User: How can a nanobody grip a site that mixes greasy strands with loops carrying acidic side chains and exposed backbone? The target is a BrnT family toxin from Nostocales.

Target: MLESVNGFDWDKGNSAKCWNRVSKEEIEYLFQQSGVLIAPDIKHSQDEDRYLAIGISSQQKYIFVAFTLRNKQDEILIRPISARYMRDTEVQKYGQNFPKT

Starting nanobody: QVQLVESGGGLVQPGGSLRLSCVASGFTSNVITTNWFRQAPGKEREFVAGVDYVAGRTYYADSVKGRFTVSRDDAKNTVYLQMNSLKPEDTGVYYCKRFQVPGGGSLWGQGTQVTVSS

Model: It must cover hydrophobic surface while giving buried polar groups partners. All structures and binding effects here are predicted, with nothing synthesized or tested. Numbering is sequential along each chain, rather than by an antibody scheme. Each round mutates the best nanobody so far, the template, and is compared with it.

User: What does G105S do in CDR3, where the glycine has no steady target contact?

Model: It ranks worse, and no reliable binding pose emerges. The contacts don't explain why.

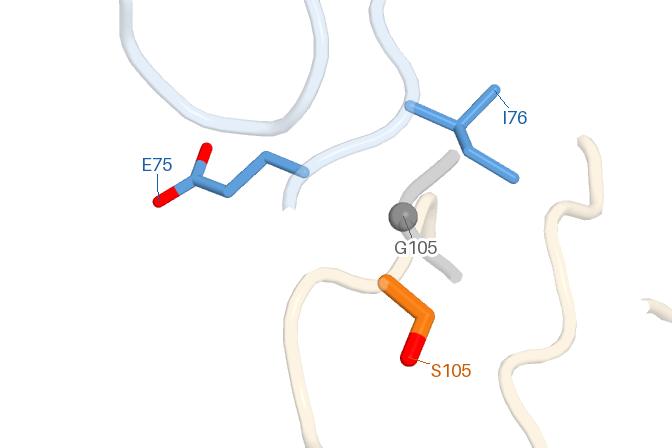
G105S near target E75 and I76, with the old side chain gray, the new one orange and target residues blue. Dashes in these pictures mark polar contacts in a single prediction; the text goes by what most predictions agree on, which may be fewer bonds.

User: In CDR2, D52 hydrogen-bonds to and packs against target Y51, but lies near the like-charged D49. What about D52Y?

Model: Predicted affinity is far lower, and the pose is uncertain. Losing the aspartate's bond may outweigh any relief from repulsion.

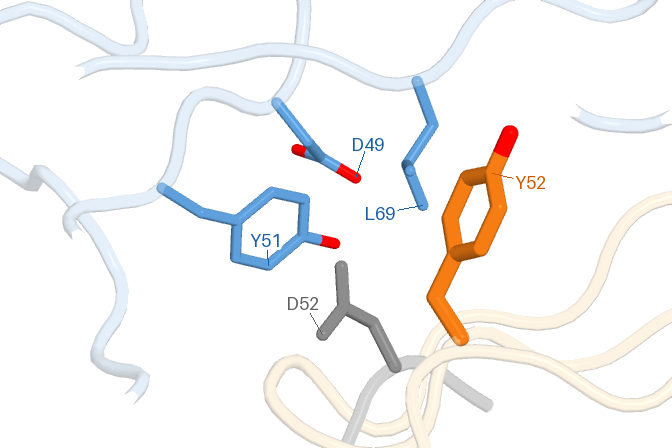
D52Y with target D49, Y51 and L69.

User: And A55V, at a CDR2 alanine with no steady contact?

Model: That ranks far worse, without a dependable pose. Branching close to the backbone might strain the loop.

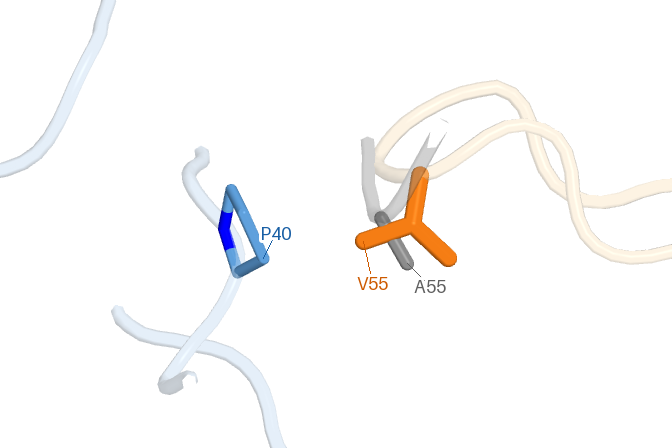
A55V beside target P40.

User: Suppose A55R comes with N30D, at a CDR1 asparagine that grazes target S34 and V36?

Model: The pair ranks worse and leaves the pose unresolved. This round cannot separate their effects.

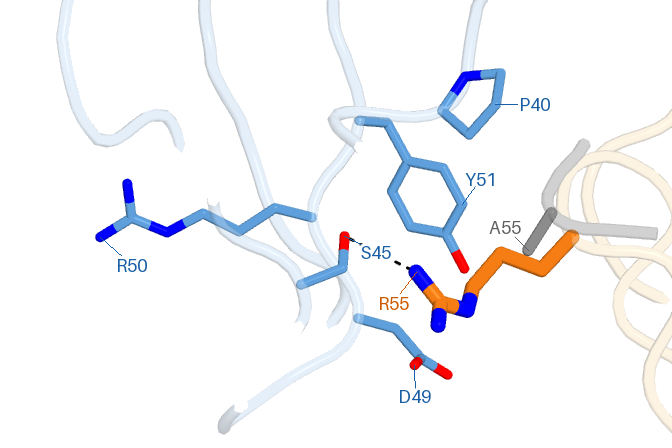
A55R with target P40, S45, D49, R50 and Y51.

User: What if D52S replaces the aspartate bonded to target Y51?

Model: Predicted affinity is far lower, again with no trustworthy pose. Both a small and a large neutral replacement fare badly, suggesting the carboxylate itself matters.

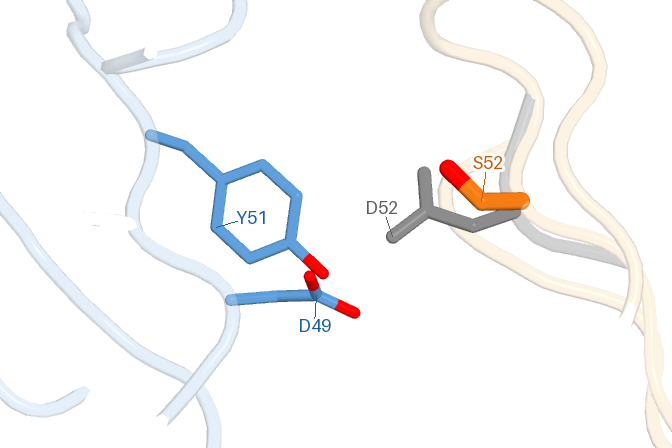
D52S overlaid on the template's pose, with target D49 and Y51.

User: And A55R alone, replacing that noncontacting alanine?

Model: It ranks better and becomes the template. Arginine forms a salt bridge with target D49, hydrogen-bonds to S45 and packs against D49 and Y51, apparently reaching surface that alanine cannot. The backbone of binder Q100 also bonds to target N6. This points to N30D as the liability in the earlier pair.

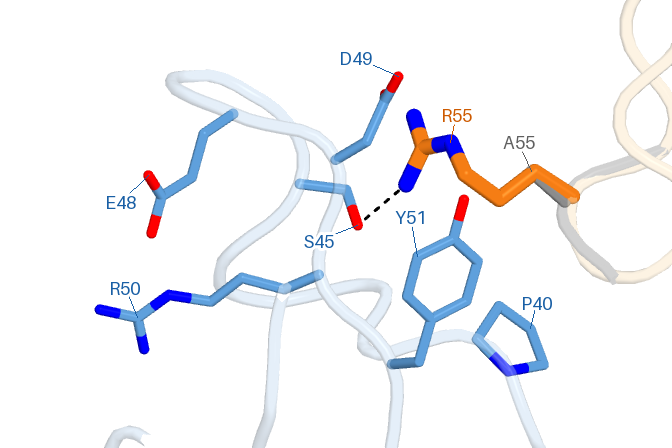
A55R with target S45, D49 and Y51.

User: S29 in CDR1 has no steady partner. How does S29F fare?

Model: Predicted affinity is lower. The ring rests on target S34, a small polar residue that probably offers little hydrophobic reward.

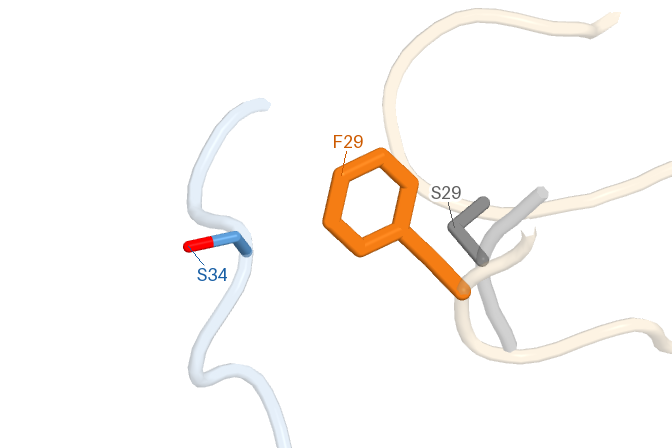
S29F beside target S34.

User: What about R55Y with G104P? The arginine engages target S45, D49 and Y51, while the CDR3 glycine skims V5 and N6.

Model: Together they rank better, and both enter the template. Tyrosine packs against target P40, S45, D49 and Y51, and hydrogen-bonds to S45 and the backbone of D41 and R50. Binder R57 takes over the salt bridge to target D49. Proline only brushes target E3 through N6, but may steady the loop, as binder G103 gains a backbone bond with target N6. Neither mutation can take sole credit.

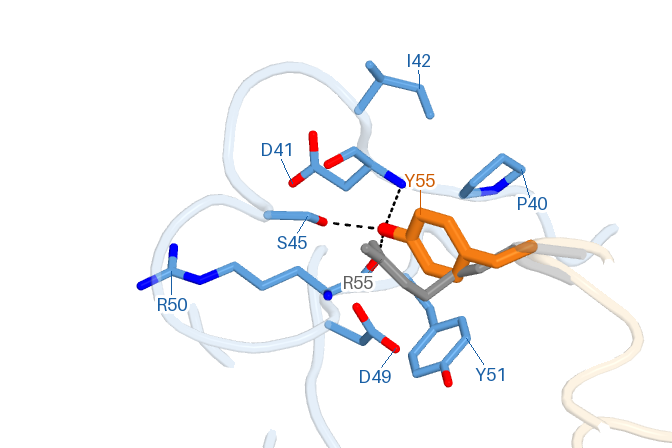
R55Y with target P40, D41, S45, D49, R50 and Y51.

User: P102 in CDR3 lies against target Q32, Q33 and S34. What happens with P102Q?

Model: The design ranks worse. Glutamine keeps that packing and bonds to the backbone of target F31 and Q33, but binder G103 loses its bonds to target N6, and binder S106 its bond to target D74. Proline probably holds the loop in a useful shape.

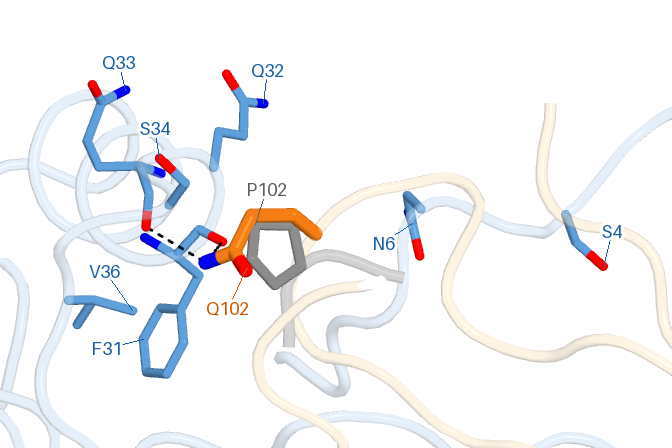
P102Q with target N6, F31, Q32, Q33 and S34.

User: Consider R57Y with F99M. R57 pairs with target D49, and F99 packs against target L69 and I76.

Model: Predicted affinity is far lower, and no convincing pose appears. Losing the salt bridge, the aromatic packing or both could be responsible.

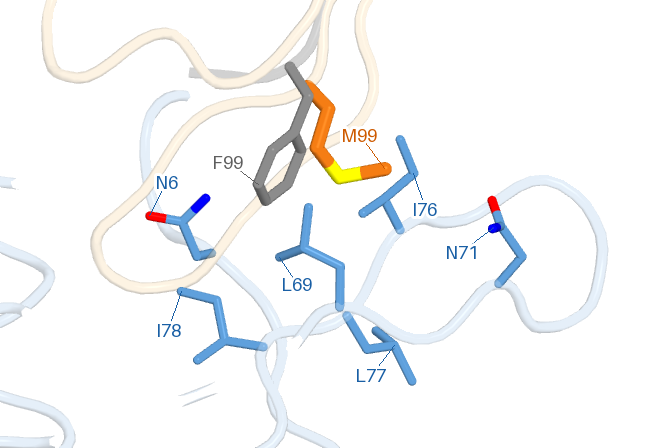
F99M overlaid on the template's pose, with target L69, I76 and I78.

User: G105 now makes a backbone hydrogen bond with target I76. What does G105S do here?

Model: This time predicted affinity is higher, so serine joins the template. It keeps that bond, adds one to the backbone of target G7 and packs against E75. Neighboring binder S106 gains a bond to target D74. The intervening mutations may have positioned the loop so that serine can find partners.

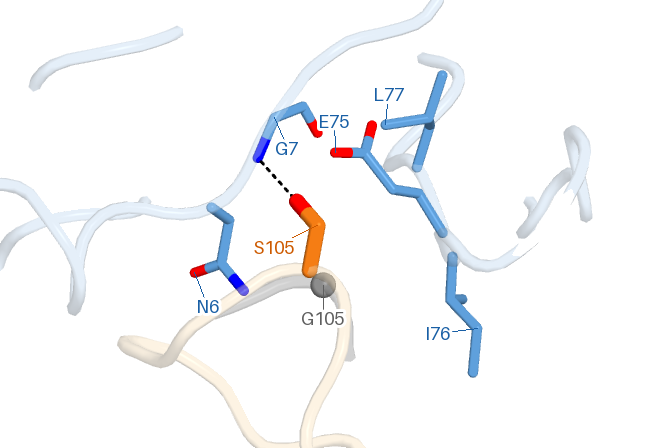
G105S with target G7, E75 and I76.

User: V54 in CDR2 sits against target A39, P40 and Y51. What about V54W?

Model: It ranks far worse. Tryptophan touches target I38, P40 and Y51, but binder I32, D52 and Y55 lose packing against target I38, Y51 and R50, respectively. The large ring seems to displace its neighbors.

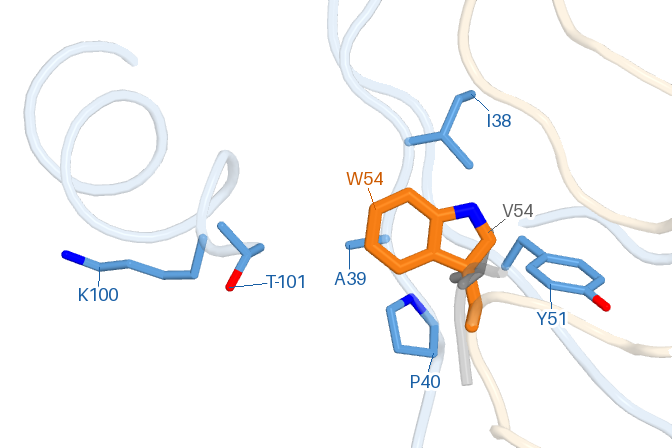
V54W with target I38, A39, P40 and Y51.

User: And P104Y, where the proline now rests on target E3?

Model: Predicted affinity is far lower. Tyrosine packs against target G7 and I78 instead, while binder Q100 and G103 lose backbone bonds to target N6, and G103 also to target S4. The loop probably rearranges at those bonds' expense.

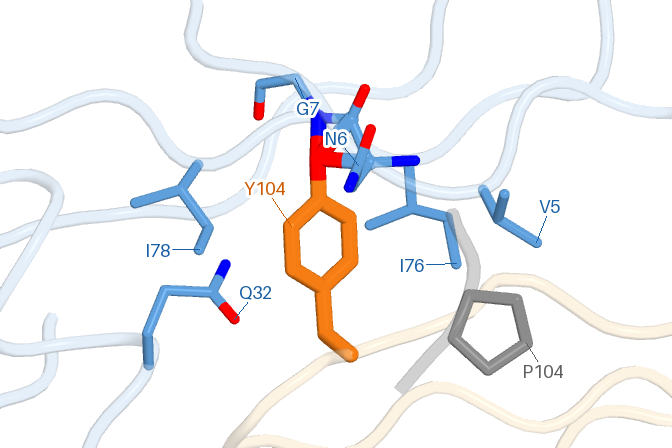
P104Y with target N6, G7 and I78, the template overlaid on the new pose.

User: Y55 packs between target P40 and Y51 and bonds to S45 and the nearby backbone. What does Y55F change?

Model: The ranking is about the same, and the template keeps tyrosine. Phenylalanine gives up those hydrogen bonds but retains the packing and adds target I42. The ring therefore seems to matter more than the hydroxyl.

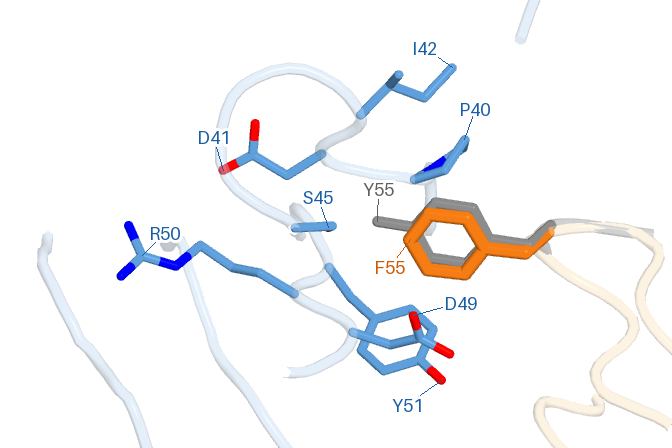
Y55F with target P40, I42, S45, D49, R50 and Y51.

User: G103 bonds through its backbone to target S4 and N6. How about G103R?

Model: That ranks far worse. The pose shifts, and a backbone bond to target F31 replaces those links. Binder Q100 also loses target N6, and binder V101 leaves target F31. The original arrangement may need glycine's small size or unusual backbone angles.

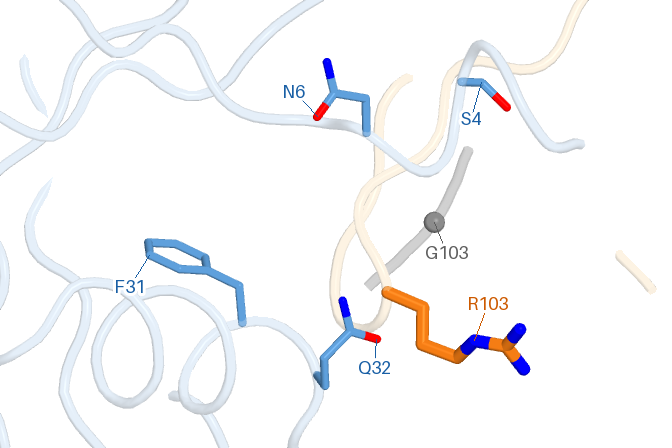
G103R with target S4, N6 and F31.

User: And Y55S with G103N, changing the ring beside target P40 and Y51 and the glycine bonded to S4 and N6?

Model: Predicted affinity is far lower. Serine only grazes target D49, and asparagine hardly reaches target F31. Both contact patches erode, so either mutation could account for the drop.

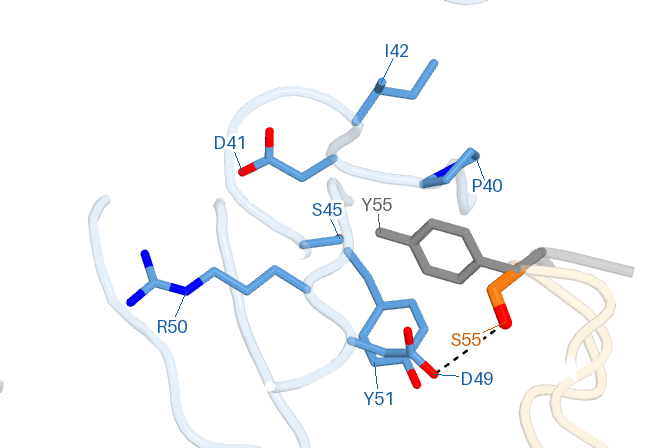
Y55S with target P40, S45, D49 and Y51.

User: Which design is best overall?

Model: The one carrying A55Y, G104P and G105S, which ranks far better than the start and has a confidently predicted interface.

Final nanobody: QVQLVESGGGLVQPGGSLRLSCVASGFTSNVITTNWFRQAPGKEREFVAGVDYVYGRTYYADSVKGRFTVSRDDAKNTVYLQMNSLKPEDTGVYYCKRFQVPGPSSLWGQGTQVTVSS

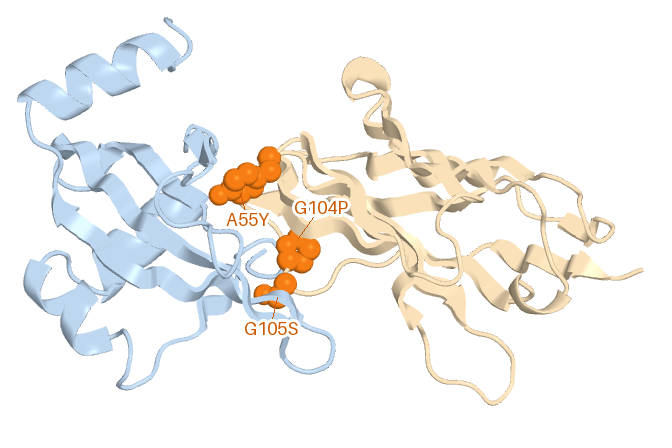
The final complex, with the target pale blue, the binder pale orange and side chains differing from the start as orange spheres.

User: So what does this target want from a binder?

Model: In CDR2, the predictions favor compact V54 and an aromatic ring at 55 against target P40 and Y51. They keep D52 bonded to target Y51 despite the nearby acid, D49, which pairs with binder R57.

In CDR3, they favor P102, G103, P104 and S105, a stretch that appears shaped to bond with the target backbone at S4, N6, G7 and I76. Binder F99 covers target L69, I76 and I78, although its role, like R57's, is never isolated.

The predictions argue against replacing D52, putting bulky side chains at 54, 103 or 104, placing valine at 55, and probably adding an acid at 30. Above all, they disfavor new side-chain contacts that cost CDR3 its backbone hydrogen bonds.